Designing a helical minibinder against a GIY-YIG domain

The site on this GIY-YIG domain-containing protein from Bacteroidota posed a mixed chemical problem. Its strands and neighbouring helix and loops presented aromatic and aliphatic side chains among charged groups and exposed backbone. A binder had to cover the greasy parts without leaving buried polar atoms unpaired. All structures and effects described here came from a structure prediction model and may not reflect real binding.

Target sequence: MLPKITFEIVTLKWQSLKYTEVGDACGVYQVYGTSPLYGIDTLLYIGRSINPKARLKDHFEFTEGALGRQPNKSCRFAEVAGELIEIVEATLIAMYKPSFNIAGLNNVEYKAKERAIYIQNHGERGMLNYENTNYYFLKPELQGKI

Starting binder, which met the target mainly through helices 1 and 3: HRSAAKREAKLRMRRLFRFLDWFFRFVRRDGDAAAGRITRRFQRRQRRLYRRYDRLIDRADDAGVDAVLDEYTRRANDLFREFQEELDAHQ

The two are predicted to dock like this:
Amino acid sequence: MLPKITFEIVTLKWQSLKYTEVGDACGVYQVYGTSPLYGIDTLLYIGRSINPKARLKDHFEFTEGALGRQPNKSCRFAEVAGELIEIVEATLIAMYKPSFNIAGLNNVEYKAKERAIYIQNHGERGMLNYENTNYYFLKPELQGKI
Amino acid sequence: HRSAAKREAKLRMRRLFRFLDWFFRFVRRDGDAAAGRITRRFQRRQRRLYRRYDRLIDRADDAGVDAVLDEYTRRANDLFREFQEELDAHQ
Repeated sequence: MLPKITFEIVTLKWQSLKYTEVGDACGVYQVYGTSPLYGIDTLLYIGRSINPKARLKDHFEFTEGALGRQPNKSCRFAEVAGELIEIVEATLIAMYKPSFNIAGLNNVEYKAKERAIYIQNHGERGMLNYENTNYYFLKPELQGKI
Repeated sequence: HRSAAKREAKLRMRRLFRFLDWFFRFVRRDGDAAAGRITRRFQRRQRRLYRRYDRLIDRADDAGVDAVLDEYTRRANDLFREFQEELDAHQ
């Protein structure tokens, strides 16, 4: 009997917006700014939210926090269905390891156990590649029964 | 004559198709004969879909390329979901 494997193709249509112009739809976002290590216009943080307008406002306006104090910030937003925002975020964080995503770095293997995804990055995708997948995190799980 | 938009669209389509084709080969390796027959049928359907949309990209103008790519992606996803449903029904 084959193990059940769920797979989803997810298209992200990235839009460069002022953080105040991001709407209420569920989605994922990228925050760019000046990095202490890498200079201007660096990918600092990837996140997800069911309320991205409020979340990005927090990121940009709480200037006492590590991310909030970085200068020259901008964001990109892509709408994605609420049931996918966690696995999409995890996949992107694992691939790009933005320096301000410290708390979430290690769990993409765990989330990948349940669902394979293939992400296509369209529009104003910033530094993201054309596609991302969590497949290589699934490979040990898929091989283990022989 | 091939525009940058067409080249990008073909690259995206080829990468998606190759990823799905790899996934089918994995399922065939680990499945029984019935699963193998289902998988091979859907592998051929995905390949036919890819070839059709590759030709449609060639004929599109730059304004139409994104729509062709979006339609290919949607149909490839729908076809893969159909495969998963059929495979689940056989197990």

Each candidate was made from, and compared with, the parent sequence, meaning the best design up to that point. Edits always refer to the binder.

The first candidate combined F19E and L69K. In helix 1, F19 had nestled among target F7, Y118, T133 and Y135, while L69 in helix 3 had rested against target H122. The modelled interaction got weaker, and no reliable binding arrangement emerged. Burying a carboxylate among aromatic rings would be costly, although the lysine may have contributed too.

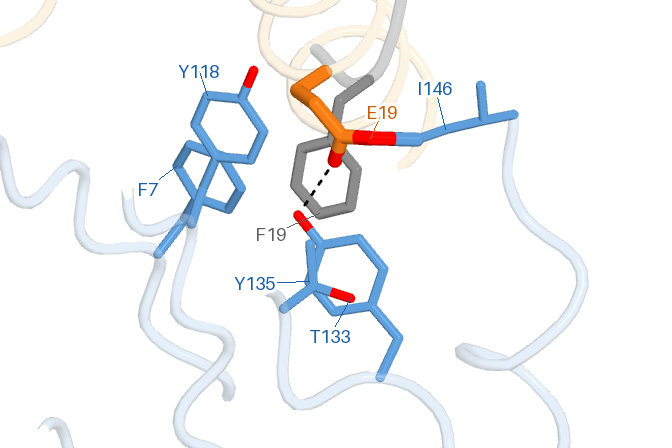
F19E near target F7, Y118, T133 and Y135, with the old side chain gray, the new one orange and target residues blue. Each close-up shows one of several predicted models, with close polar atoms joined by dashes; the description keeps to bonds found in a majority of the models.

R12N came with Q91N. R12, in helix 1, had hydrogen bonded to the backbone of target N121 and Y130 and lain against H122 and Y130, close to the like-charged R125. The terminal Q91 had held target L2 through contact and a backbone hydrogen bond. This pair weakened the modelled interaction. N12 formed a backbone hydrogen bond with target Q120, N91 only grazed target L2, and the binder shifted, pulling F19 off target T133 and Y135. Asparagine was probably too short to replace arginine's bonds.

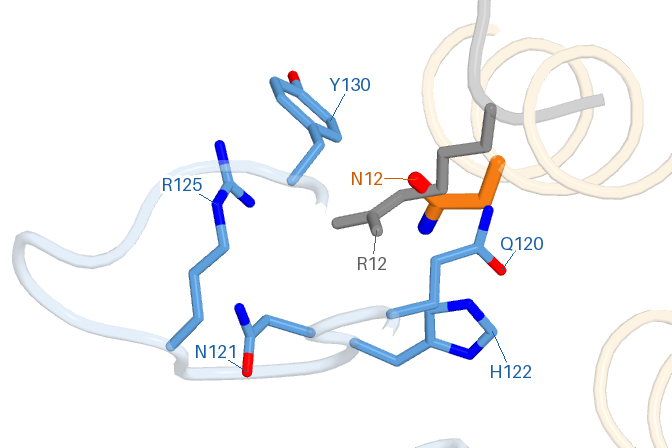
R12N beside target Q120, N121, H122, R125 and Y130.

L69D and Q84L altered helix 3, where L69 had touched target H122 and Q84 had hydrogen bonded to the backbone of target I5. The result was a weaker modelled interaction. No placement was trustworthy enough to interpret, but leucine cannot make that side-chain bond, and position 69 had again received a charge.

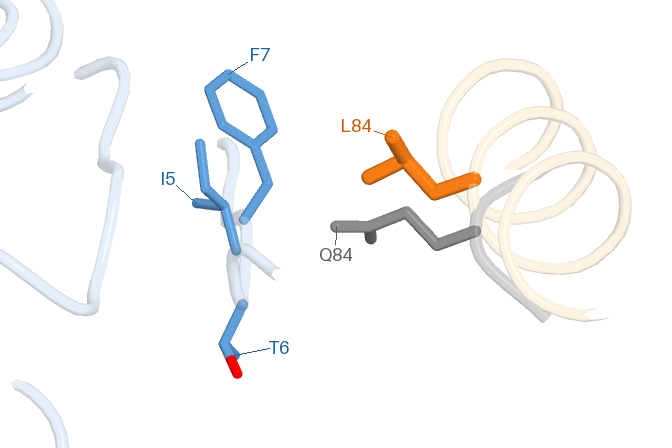
Q84L alongside target I5, T6 and F7.

L87I and Q91R replaced two C-terminal residues that had contacted target L2. The modelled interaction was essentially unchanged, and the parent sequence stayed. I87 still met target L2, while R91 lay against the like-charged target K4, suggesting a tolerant edge of the interface.

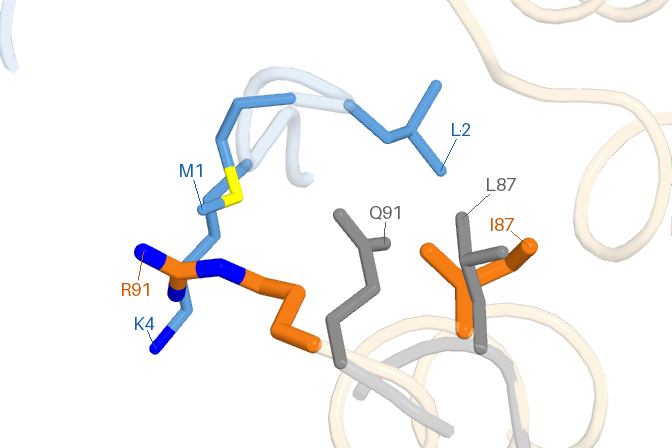
Q91R and L87I near target M1, L2 and K4.

F23L and M80's introduction through F80M removed two rings, one in helix 1 against target I5 and one in helix 3 against target F7. The modelled interaction got stronger, and this became the parent sequence. L23 now reached target F7 and Y135, and M80 stayed on F7. Binder N77 gained hydrogen bonds to target E8 and the I9 backbone, while Q91 let go of target L2. Slimmer side chains may have let the helices settle around target F7, though neither edit was tested alone.

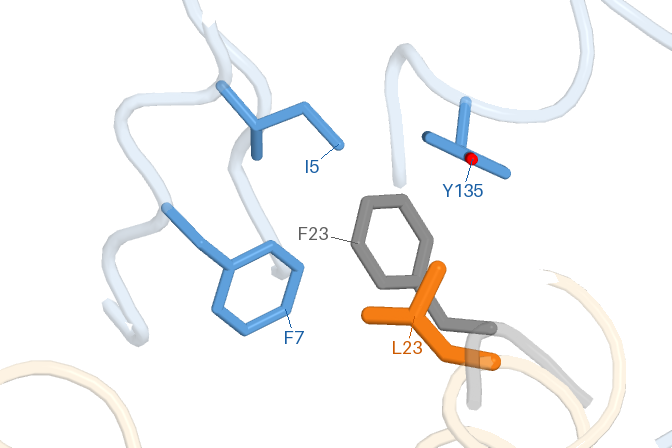
F23L among target I5, F7 and Y135.

F19Y was paired with Q84I. In the new parent sequence, F19 also touched target I146, and Q84 lay along target T6 and F7, bonding to the F7 backbone. With these edits the modelled interaction weakened. Y19 lost target Y135 and I146, and I84 merely brushed target I5. The added hydroxyl may have fitted poorly, and isoleucine had no amide to offer the strand.

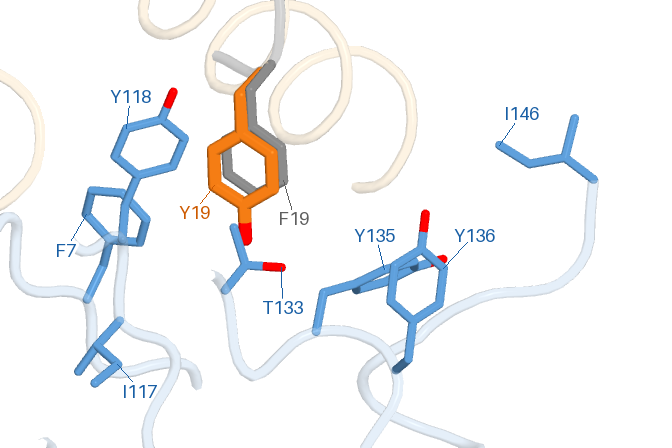
F19Y with target F7, Y118, T133, Y135 and I146.

E8I, F19M and M80F changed the binder's contacts with target Y130, the aromatic cluster and target F7, respectively. A much weaker modelled interaction followed. I8 and F80 kept their partners, but M19 lost target T133 and I146, and binder N77 lost both hydrogen bonds. Methionine probably filled the cluster less fully, while the restored ring at 80 may have held helix 3 away.

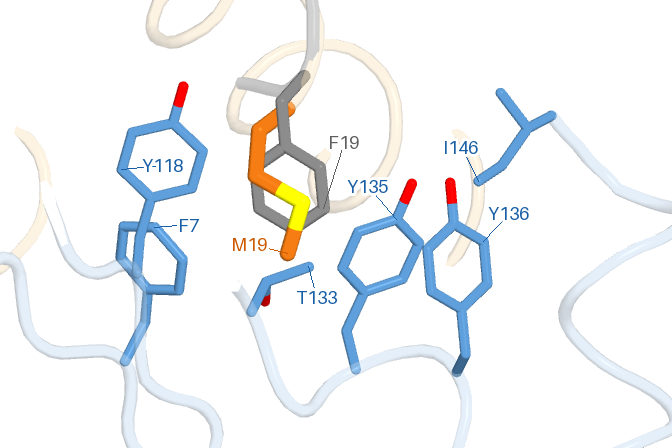
F19M facing target F7, Y118, T133, Y135 and I146.

R12V and T73F replaced the backbone-bonding arginine and a helix 3 threonine that had touched target I9 and hydrogen bonded to target Q120. The modelled interaction weakened sharply. V12 scarcely reached target Q120 and Y130, and F73 leaned on target I9 and Q120 without the bond. Nonpolar contact apparently could not replace the lost polar pairings.

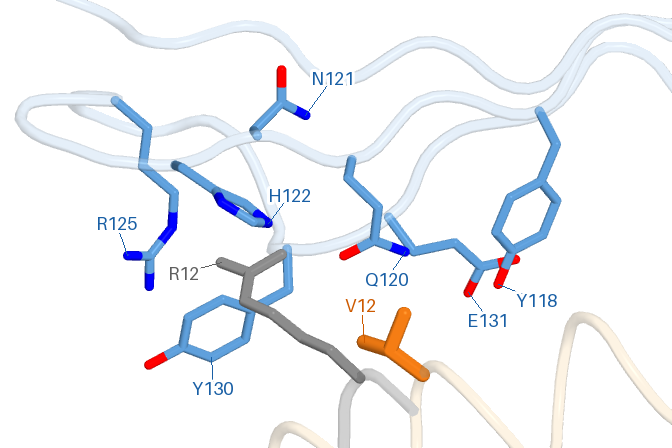
R12V near target Q120, N121, H122 and Y130.

R15Q and R81N changed arginines that had formed salt bridges with target E131 and target E8, respectively. Here the modelled interaction got weaker. Q15 still touched target E131, N81 had no lasting partner, and the bridge from binder D70 to target K13 also disappeared. Lost charge pairing was a plausible cause, but could not be assigned to either arginine.

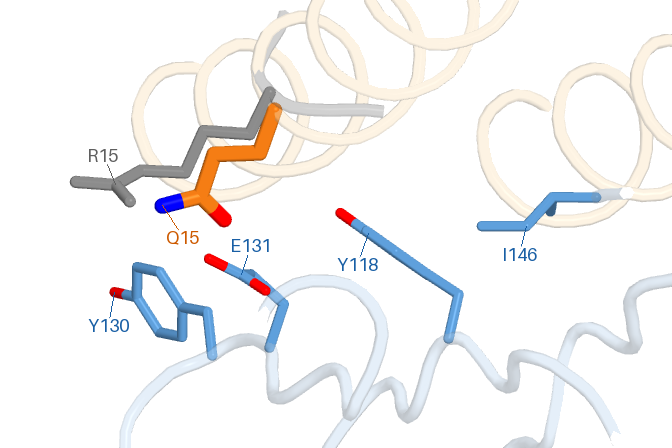
R15Q beside target Y118, Y130 and E131.

E8R, R12M and L23A all fell in helix 1. Binder E8 had touched target Y130, R12 had bonded to the nearby backbone, and L23 had covered target F7 and Y135. Together they left the modelled interaction far weaker. R8 stayed on target Y130, M12 made contact without hydrogen bonds, and A23 lost target Y135. Binder F19 and L20 also left target F7, suggesting that the hydrophobic centre had loosened.

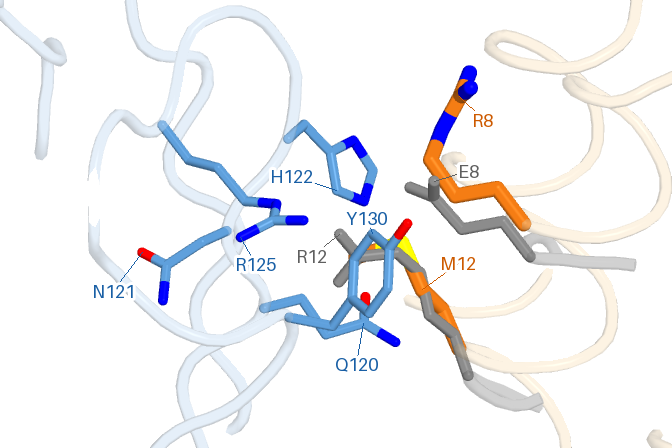
R12M and E8R around target N121, H122, R125 and Y130.

F19M returned, this time with N77M. F19 had filled the aromatic cluster, and N77 had bonded to target E8 and the I9 backbone. The modelled interaction was weaker than the parent sequence's. M19 again missed target T133 and I146, M77 lay on target F7 and I9, and binder M80 lost F7. The D70 and R81 salt bridges also vanished, so helix 3 may have depended on asparagine for its positioning.

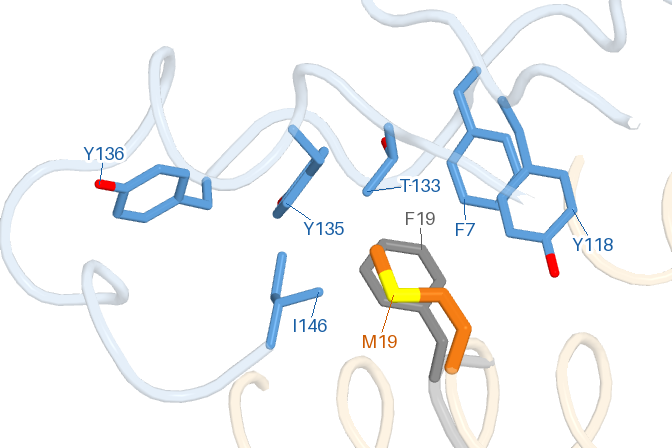
F19M among target F7, Y118, T133, Y135 and I146.

E8R, T73E and R81K changed residues that had met target Y130, target I9 and Q120, and target E8, respectively. The modelled interaction became much weaker, and the binder could not be placed with confidence. A charge beside target I9 could have been costly, as could arginine near target R125, but there were no contacts to confirm either idea.

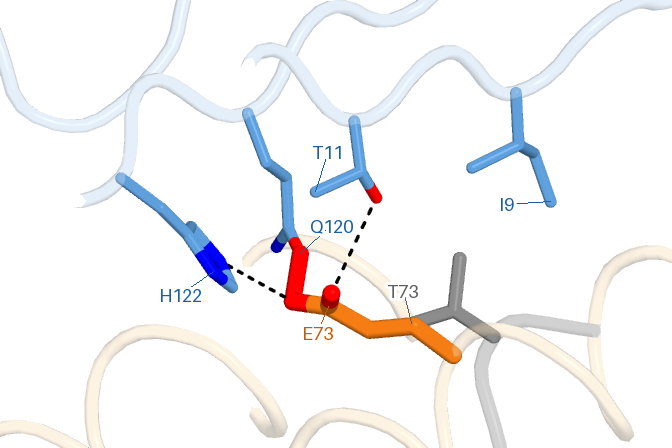
T73E near target I9, T11, Q120 and H122.

W22M was tried with L79M. W22, in helix 1, had rested on target Y135 and L142, while L79 in helix 3 had no persistent target contact. This candidate strengthened the modelled interaction and became the parent sequence. M22 kept target Y135, and M79 still had no partner. Binder Q84 and Q91 picked up target I5 and L2, while N77 lost its bond to target E8. These contacts did not clearly explain the gain.

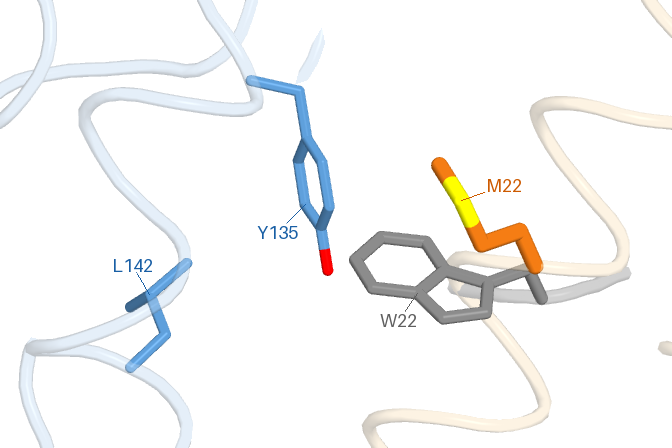
W22M beside target Y135 and L142.

L16E and F26E put acids into helix 1. L16 had touched target I9 and Y118, with a backbone hydrogen bond to Y118, and F26 had lain against target L142 and Q143. The modelled interaction held about level, so neither edit was kept. E16 touched target I9, Y118 and Q120, and E26 retained target L142. New binder R12 contacts with target Q120 may have offset losses along helix 3.

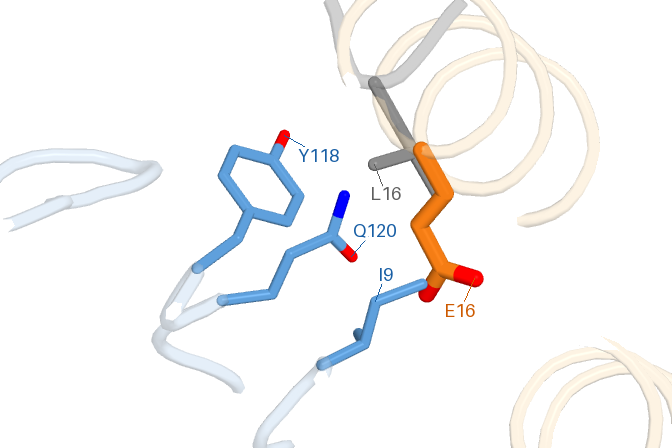
L16E with target I9, Y118 and Q120.

A5E, R15G and F26Q also lay in helix 1. A5 had no regular partner, R15 had bridged to target E131, and F26 had touched target L142 and Q143. A stronger modelled interaction resulted, and all three entered the parent sequence. E5 remained unengaged and G15 barely reached target Y118, but Q26 hydrogen bonded to target Y135. Binder L23 and Q84 gained target I146, and D88 bridged to target K4. These additions probably outweighed the lost R15 bridge, which was dispensable in this setting.

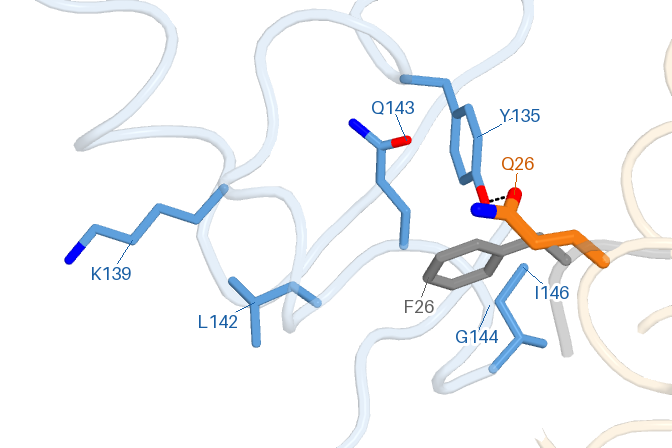
F26Q near target Y135, L142, Q143 and I146.

R2L and N77Q changed an N-terminal residue with no stable target contact and the asparagine that had touched target I9 and bonded to its backbone. The modelled interaction weakened. L2 of the binder found no partner. Q77 kept the backbone bond but leaned toward target E8, and binder T73 lost its bond to target Q120. The extra methylene may have nudged helix 3 out of position.

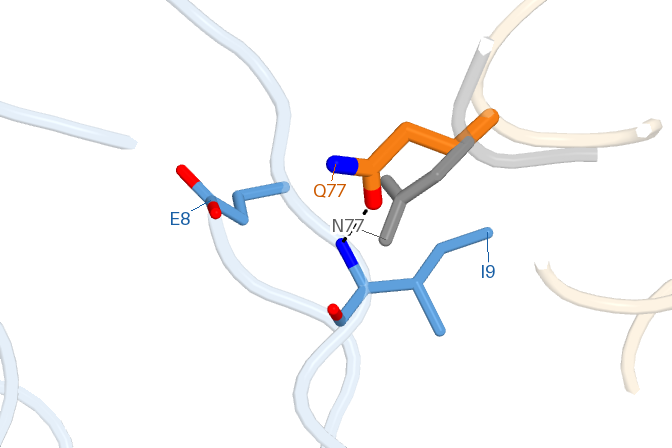
N77Q beside target E8 and I9.

The best design carried A5E, R15G, W22M, F23L, F26Q, L79M and F80M. Its modelled interaction was far stronger than the starting binder's, and its interface was predicted with confidence.

Final sequence: HRSAEKREAKLRMRGLFRFLDMLFRQVRRDGDAAAGRITRRFQRRQRRLYRRYDRLIDRADDAGVDAVLDEYTRRANDMMREFQEELDAHQ

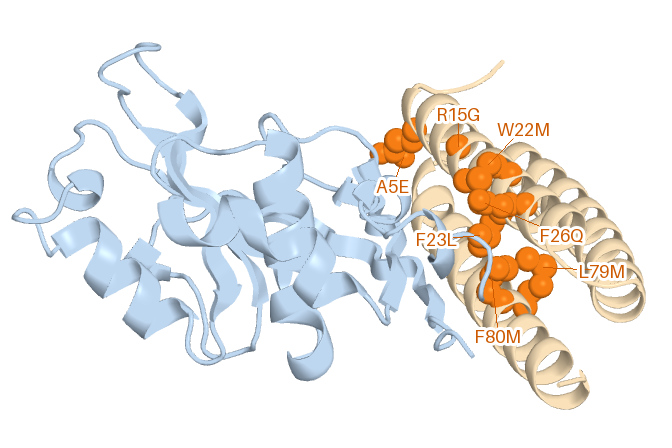
The final complex, with the target pale blue, the binder pale orange and side chains that differ from the start as orange spheres.

Because edits always came in groups, preferences at single positions remained inferences. The predictions favored a hydrophobic centre over target F7, Y118 and Y135, with phenylalanine at binder position 19 and aliphatic side chains at 20, 22, 23 and 80. Around it they favored polar groups of the right reach: binder R12 for the target N121 and Y130 backbone, Q26 for target Y135, T73 for target Q120, and N77 and Q84 for the backbone of the target's first strand. Binder D70 and D88 paired with target K13 and K4, while positions 15, 16 and 87 appeared more tolerant. The predictions disfavored candidates that replaced binder E8, R12, F19 or N77, put a charge at 69 or 73, or traded the hydrogen bonds at 73 and 84 for nonpolar bulk.